# Designing a nanobody against the flagellar protein FliS

The target was the bacterial flagellar protein FliS.

Target sequence: MQNYTTLNNRRPNMNPYLVKDILEATQQQLVIKLYDLAIVSCKKHELRKTNNAIQALIDALNFEEENASQIATGLFKLYKYCQDQMRNSNYPIVVRILSELRESWVSVFNNN

Starting nanobody, numbered sequentially along the chain: EVQLVESGGGLVQAGGSLRLSCVASGISSGLAFMAWYRQPPGNERDWVATILVLSPTYADSVKGRFTVSRDNAKNTLYLQMNSLEPEDTATYYCWDELRRIWGQGTLVTVSS

Modelled complex:
């Protein structure tokens, strides 16, 4: 059985600092884009677009690496709650939750 | 620099109540992922409660007695502790899940 792909994805001849910055920025930008997609589509009352974007956020959760299963579990429950609220046409609460989460992530990415 | 400062600890008799505060400085928003931990004397730091936006979760040992909440206007996290027991004696820390920073801690002593 192969070890996890992270070991196989290293580029030994590249500057480690530059590669890390590029990969981190791409990952961070993707997360923010998913929040923006969900928020914009929620404001337009687009159930399927919103819930698909939220589902992508759910699918990105890492329950194994964090060991802080409370965080990943909490995010999972909150995202599922948002999907349920979309099904009940409760759009303002979904916008509020996703916007708070987005601002928290942006604050972390910019201060780190 | 983001800093977390806890307050509200002290000496209280068993059965009493205390309200802890954790004030964040150096940011205007982004406290969507906050937690309380506690470290009993001579022991490891234990999880107490997490609040994710509007969704709190609690360790079994404190359910029904402790309530975590937030005041976004004050950038403050609260822990309301009721029905305190001697086993609740610990230094209480607030924790920013995303930024991975601890507060300084506030000591709670529950006497029998």
């Amino acid at each position: 059985m192969q070890n996890y792909t992270t070991l196989n994805n290293r580029r030994p001849n590249m500057n480690p600092y530059l590669v890390k910055d590029i990969l981190e920025a791409t990952q961070q930008q993707l997360v923010i884009k998913l929040y923006d997609l969900a928020i914009v589509s929620c404001k337009k009352h687009e159930l399927r677009k919103t819930n698909n974007a939220i589902q992508a956020l759910i699918d990105a959760l890492n329950f194994e690496e964090e060991n802080a299963s409370q965080i990943a579990t909490g995010l999972f429950k909150l995202y599922k709650y948002c999907q349920d609220q979309m099904r009940n046409s409760n759009y303002p609460i979904v916008v509020r939750i996703l916007s708070e989460l987005r601002e928290s992530w942006v604050s972390v990415f910019n201060n780190n | 620099e983001v800093q977390l400062v806890e307050s509200g600890g002290g000496l209280v008799q068993a059965g009493g109540s205390l309200r802890l505060s954790c004030v964040a400085s150096g940011i205007s928003s982004g406290l969507a992922f906050m937690a309380w931990y506690r470290q009993p004397p001579g022991n490891e730091r234990d999880w107490v409660a997490t609040i994710l936006v509007l969704s709190p979760t609690y360790a079994d040992s404190v359910k029904g007695r402790f309530t975590v909440s937030r005041d976004n206007a004050k950038n403050t996290l609260y822990l309301q502790m009721n029905s305190l027991e001697p086993e609740d004696t610990a230094t209480y820390y607030c924790w920013d899940e995303l930024r991975r920073i601890w507060g300084q801690g506030t000591l709670v002593t529950v006497s029998s």

All structures and effects on binding described here were computed, and it would take experiments to confirm them.

## CDR3 and the hydrophobic face

Step 1 made R100K in CDR3, and the variant ranked about the same as the starting design, which remained the template. Neither arginine nor lysine kept up a contact with FliS, so exchanging one long, positive side chain for another probably changed little at the interface.

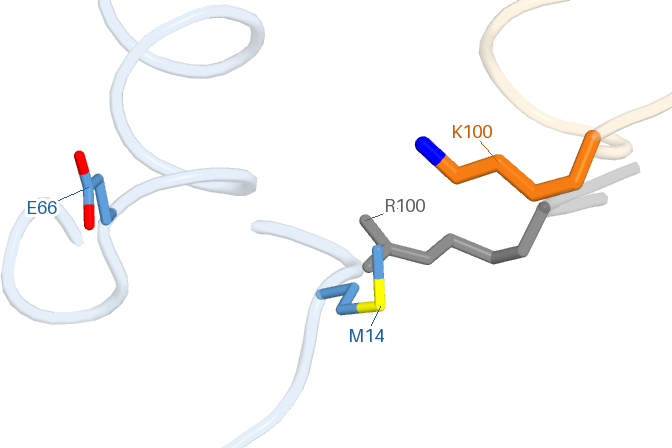
R100K, with the old side chain in gray, the new one in orange, and target residues M14 and E66 in blue. In every panel, a dashed line is a polar contact in that particular model; only those that persist from model to model count as bonds in the text.

Step 2, F33L+V53I in CDR1 and CDR2, was predicted to bind worse. In the template, F33 lay against the target's I71, while V53 nestled among its L78, I97, E100 and L101. The variant could not be placed reliably on FliS. Losing the aromatic ring may have left a gap, or the larger isoleucine may have crowded its site, but the two effects could not be separated.

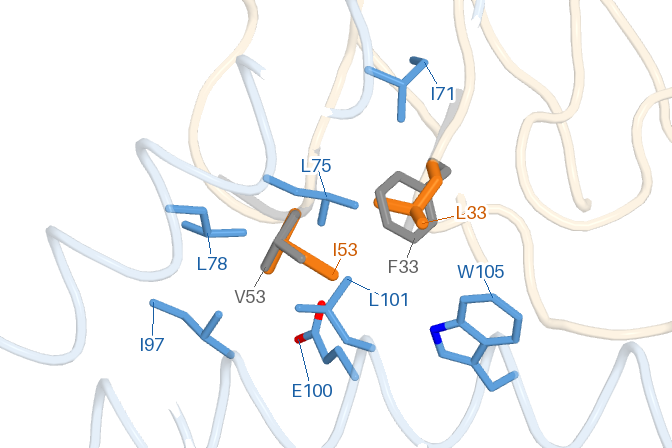
F33L+V53I with target residues I71, L75, L78, I97, E100, L101 and W105.

In step 3, the CDR3 mutation E97G ranked worse. The binder's glutamate had rested against the target's I71, and with glycine there the binding mode became uncertain. A charged residue can still offer its methylene groups to a hydrophobic neighbor. Glycine removed that surface and may also have loosened the loop.

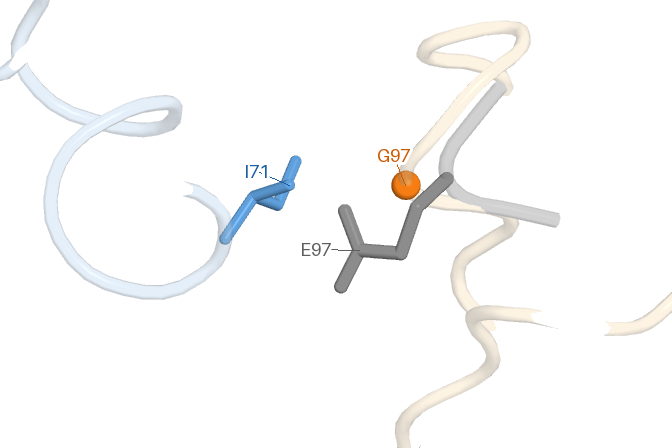
E97G beside the target's I71.

With A32L in CDR1, step 4 produced a nanobody less likely to bind, by the model. The backbone of A32 had formed a hydrogen bond with the target's S104, and no convincing complex emerged with leucine. Such a bond requires the main chain to come close to the target, which plausibly left too little room for a bulky side chain.

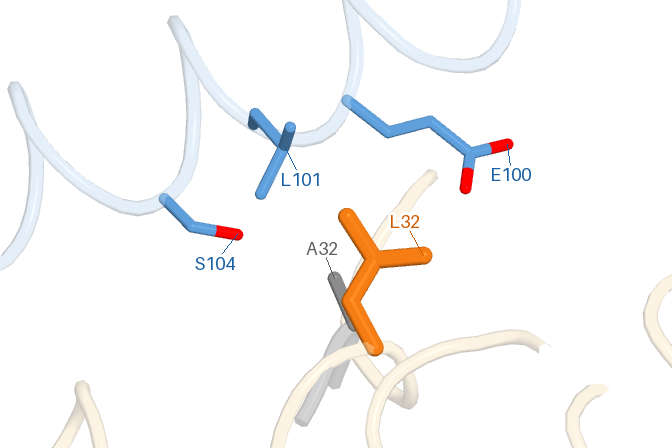
A32L with target residues E100, L101 and S104.

## CDR2 and CDR3 along the helices

Step 5 introduced L52I in CDR2, which ranked better and became the template. Leucine had touched the target's G74 and L78, whereas isoleucine kept only G74, so the contacts alone did not explain the gain. A glycine leaves a shallow spot on a helix, and a side chain that branches near the backbone may have fitted it more comfortably.

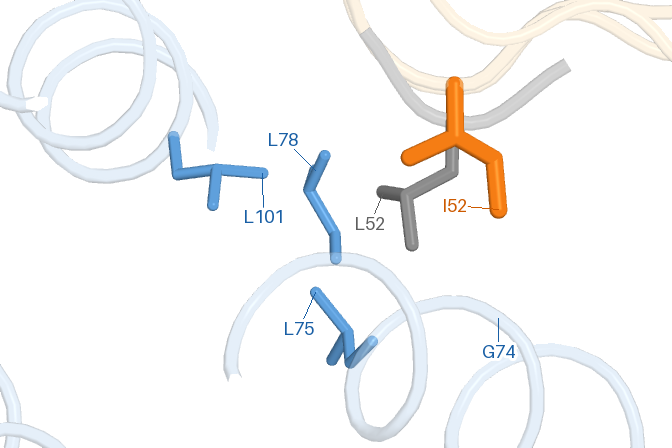
L52I with target residues G74, L75, L78 and L101.

The CDR3 mutation R99N, in step 6, was expected to give a weaker binder. Arginine had hydrogen-bonded to the target's S107 and lain along V108; the shorter asparagine only grazed V108. The nanobody shifted, bringing its W47 against the target's Q70 and its I52 against I71, while its S55 formed a hydrogen bond to the backbone of G74. These additions apparently did not make up for the lost reach of arginine.

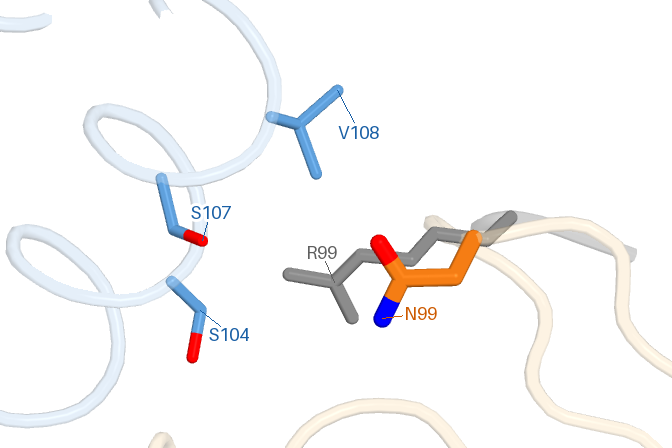
R99N near S104, S107 and V108 of FliS.

Step 7, V53Q in CDR2, ranked far worse. Valine had occupied the largely nonpolar site formed by the target's L78, I97, E100 and L101, and the glutamine variant found no well-defined position. Its longer side chain probably fitted poorly, and burying an amide is costly unless hydrogen-bond partners replace the water it gives up.

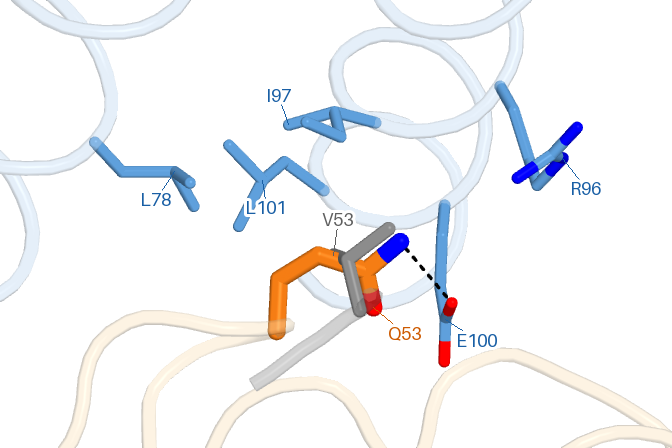
V53Q among target residues L78, R96, I97, E100 and L101.

## CDR1 and the edge of CDR3

In step 8, S29L in CDR1 was predicted to bind far worse. Serine had only brushed the target's E103 and S107, yet the leucine variant had no dependable docking geometry. Such light contacts did not account for so large a loss. Leucine may have been too bulky and greasy for this polar edge, or it may have changed the shape of the loop.

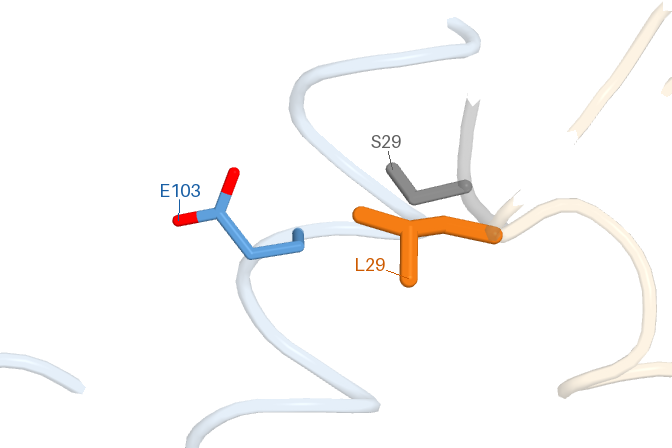
S29L beside the target's E103.

Step 9 combined CDR1 and CDR3 mutations in F33V+R100E, and the model made binding far less likely. In this template, F33 spanned the target's I71, L75, L101, S104 and W105, while R100 just reached N67. The variant's placement was uncertain. Valine could hardly cover the same patch as a phenyl ring, making it a natural suspect, but the charge reversal could also have contributed.

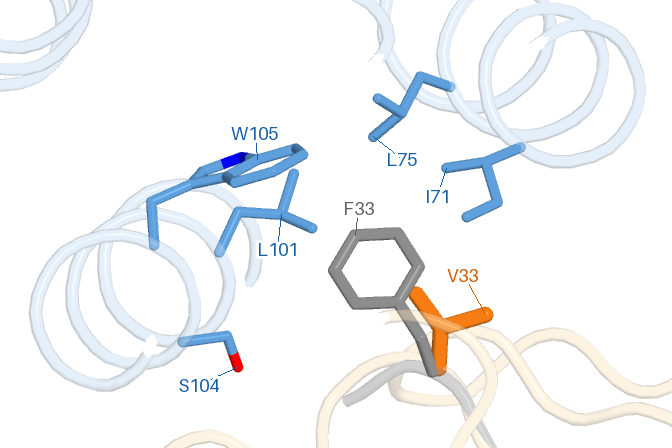
F33V, with the variant laid onto the earlier design's pose, among target residues I71, L75, L101, S104 and W105.

R100P in CDR3 ranked worse in step 10. Arginine had made only a glancing contact with the target's N67, but with proline the complex was no longer predicted with confidence. Because lysine had been tolerated here, the cause may have been proline's restriction of the backbone, the loss of positive charge, or both.

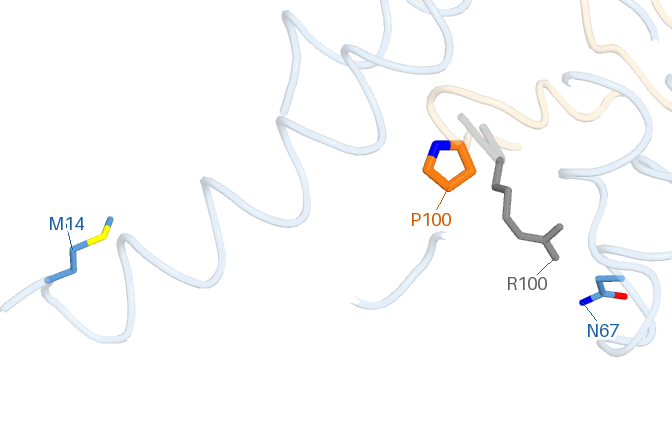
R100P with target residues M14 and N67.

## Side chains and backbone in the binding loops

Step 11, L54I in CDR2, was expected to yield a stronger binder and joined L52I in the template. Leucine had leaned on the target's I93 and I97; isoleucine kept I97 and met Y81 in place of I93. The two residues are equal in size and similarly hydrophobic, so the benefit probably came from shape or backbone preference.

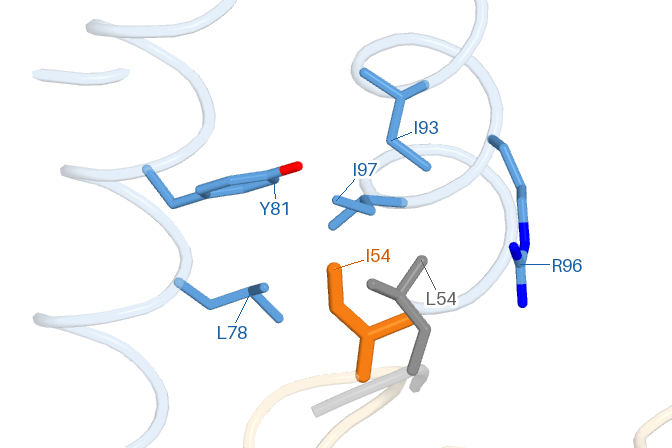
L54I with target residues L78, Y81, I93, R96 and I97.

In step 12, L31T in CDR1 ranked better and was carried forward. Leucine had scarcely met the target's S104, whereas threonine formed a backbone hydrogen bond to it. The framework's N72 also settled against the target's E100, although the binder's I54 lost Y81. Since the new bond involved the main chain, the smaller residue may have helped mainly by letting the loop sit closer to the helix.

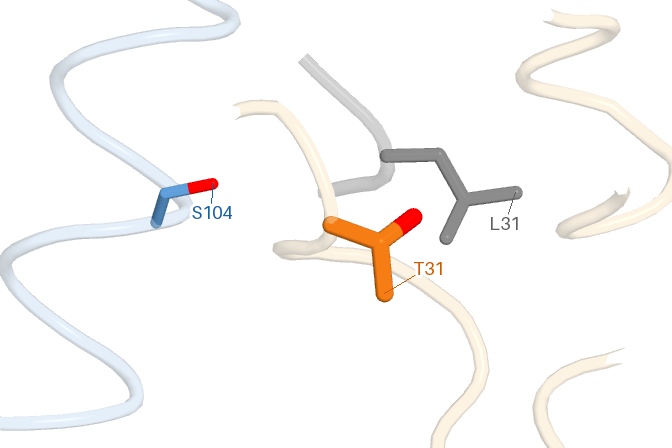
L31T beside the target's S104.

V53G+E97K, spanning CDR2 and CDR3 in step 13, was predicted to bind far worse. V53 had filled the site lined by the target's L78, I97, E100 and L101, and the binder's E97 had bordered I71. No trustworthy arrangement was found for the variant. Glycine would have emptied the valine's site and lysine reversed a charge. Both positions had already proved sensitive on their own, so either could have been responsible.

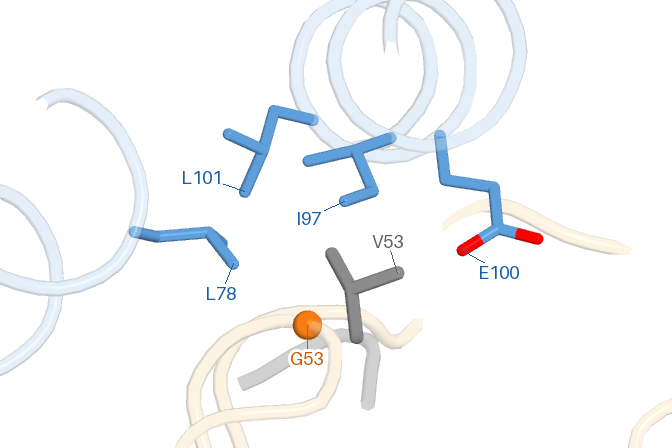
V53G among target residues L78, I97, E100 and L101.

## Around the rim of the interface

Step 14 placed I27L in CDR1 and left the ranking essentially unchanged, so it was not kept. Both isomers only skimmed the target's S107, suggesting that their exact shape mattered little. A new hydrogen bond from the binder's N72 to the target's E103 brought no evident advantage.

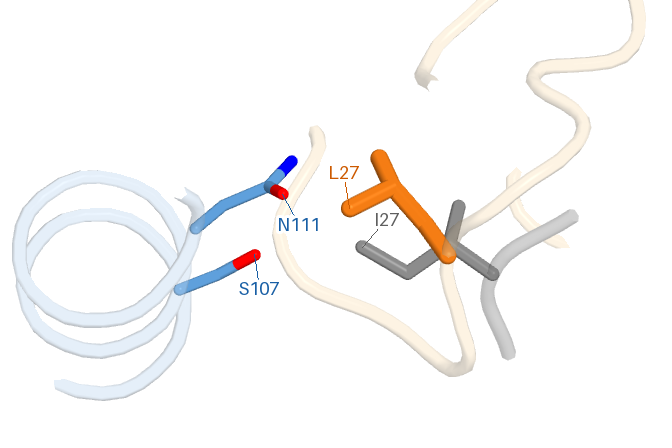
I27L near target residues S107 and N111.

Step 15 tried R100K on the current template, and the variant was predicted to bind about as well. Arginine now made a faint contact with the target's Y17, while lysine had no lasting partner. That contact seemed dispensable, and the template stayed as it was.

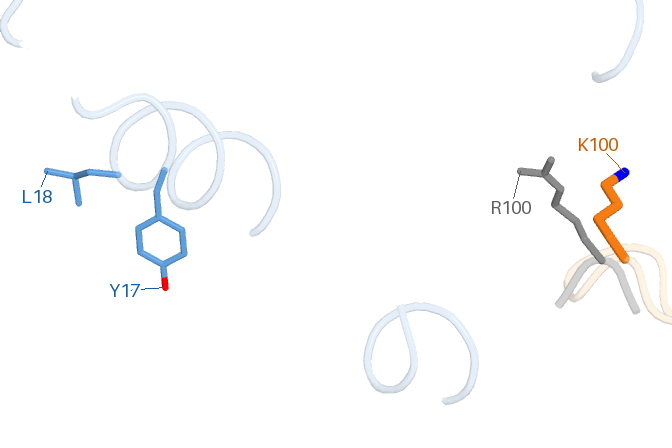
R100K with target residues Y17 and L18.

In step 16, S55Q+T57A in CDR2 was more likely to bind, by the model, and became the template. Serine had hardly reached the target's L78, but the longer glutamine lay against both K77 and L78. The nanobody shifted, and its I54 regained the target's Y81. Position 57 made no consistent contact as either residue. Glutamine's reach offered the simplest explanation, although an indirect effect of T57A could not be excluded.

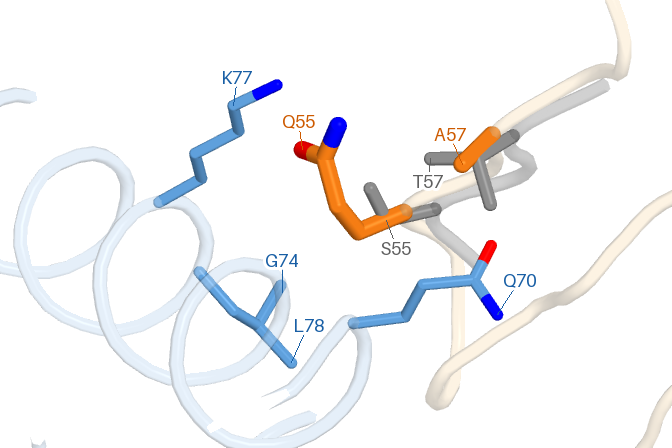
S55Q+T57A with target residues Q70, G74, K77 and L78.

Step 17, G30K in CDR1, ranked worse and was dropped. Glycine had made a backbone hydrogen bond to the target's S104; lysine instead rested against E103, and the nanobody moved. Placing a positive side chain beside a glutamate apparently did not repay the loss of that bond, which may have depended on glycine's small size or backbone freedom.

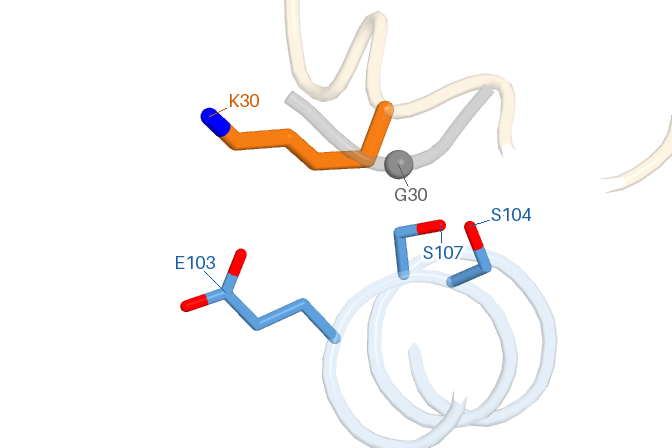
G30K, with the old binder laid onto the new pose, near target residues E103, S104 and S107.

## The whole interface

The best design was the template from step 16, carrying L31T+L52I+L54I+S55Q+T57A. It ranked far better than the starting nanobody, and its interface was predicted with confidence.

Final sequence: EVQLVESGGGLVQAGGSLRLSCVASGISSGTAFMAWYRQPPGNERDWVATIIVIQPAYADSVKGRFTVSRDNAKNTLYLQMNSLEPEDTATYYCWDELRRIWGQGTLVTVSS

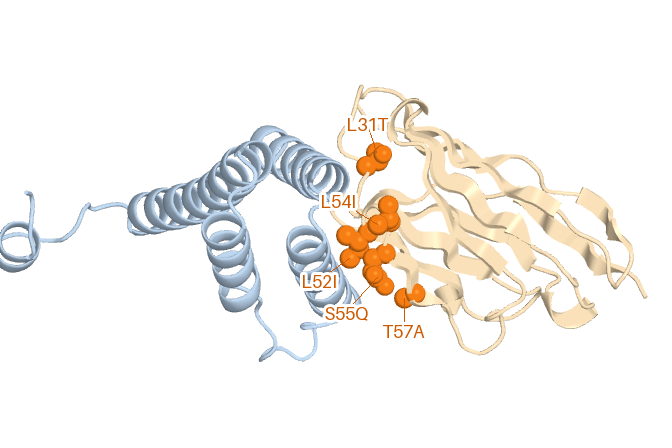
The final complex, with FliS in pale blue, the nanobody in pale orange, and the side chains that differ from the start as orange spheres.

The predictions favored closely fitted nonpolar side chains against the FliS helices. At the center were the binder's aromatic F33, over the target's I71, L75, L101 and W105, and its compact V53, against L78, I97, E100 and L101. Isoleucine was preferred to leucine at binder positions 52 and 54. Glutamine at 55, introduced together with alanine at 57, extended this surface to the target's K77.

They also favored small residues at binder positions 30 to 32, where glycine, threonine and alanine formed backbone hydrogen bonds with the target's S104. In CDR3, longer side chains fared better: E97 against the target's I71, and R99 reaching S107 and V108. The binder's L98 covered the target's W105 and V108, its W47 met Q70, and its R70 formed a salt bridge with E100 alongside N72, though none of these was mutated.

The changes to avoid, according to the predictions, were bulky residues at binder positions 29, 30 and 32, a long polar residue at 53, glycine at 97, a short side chain such as asparagine at 99, and proline at 100. Keeping the ring at 33 also looked prudent, although it was only ever replaced alongside another mutation.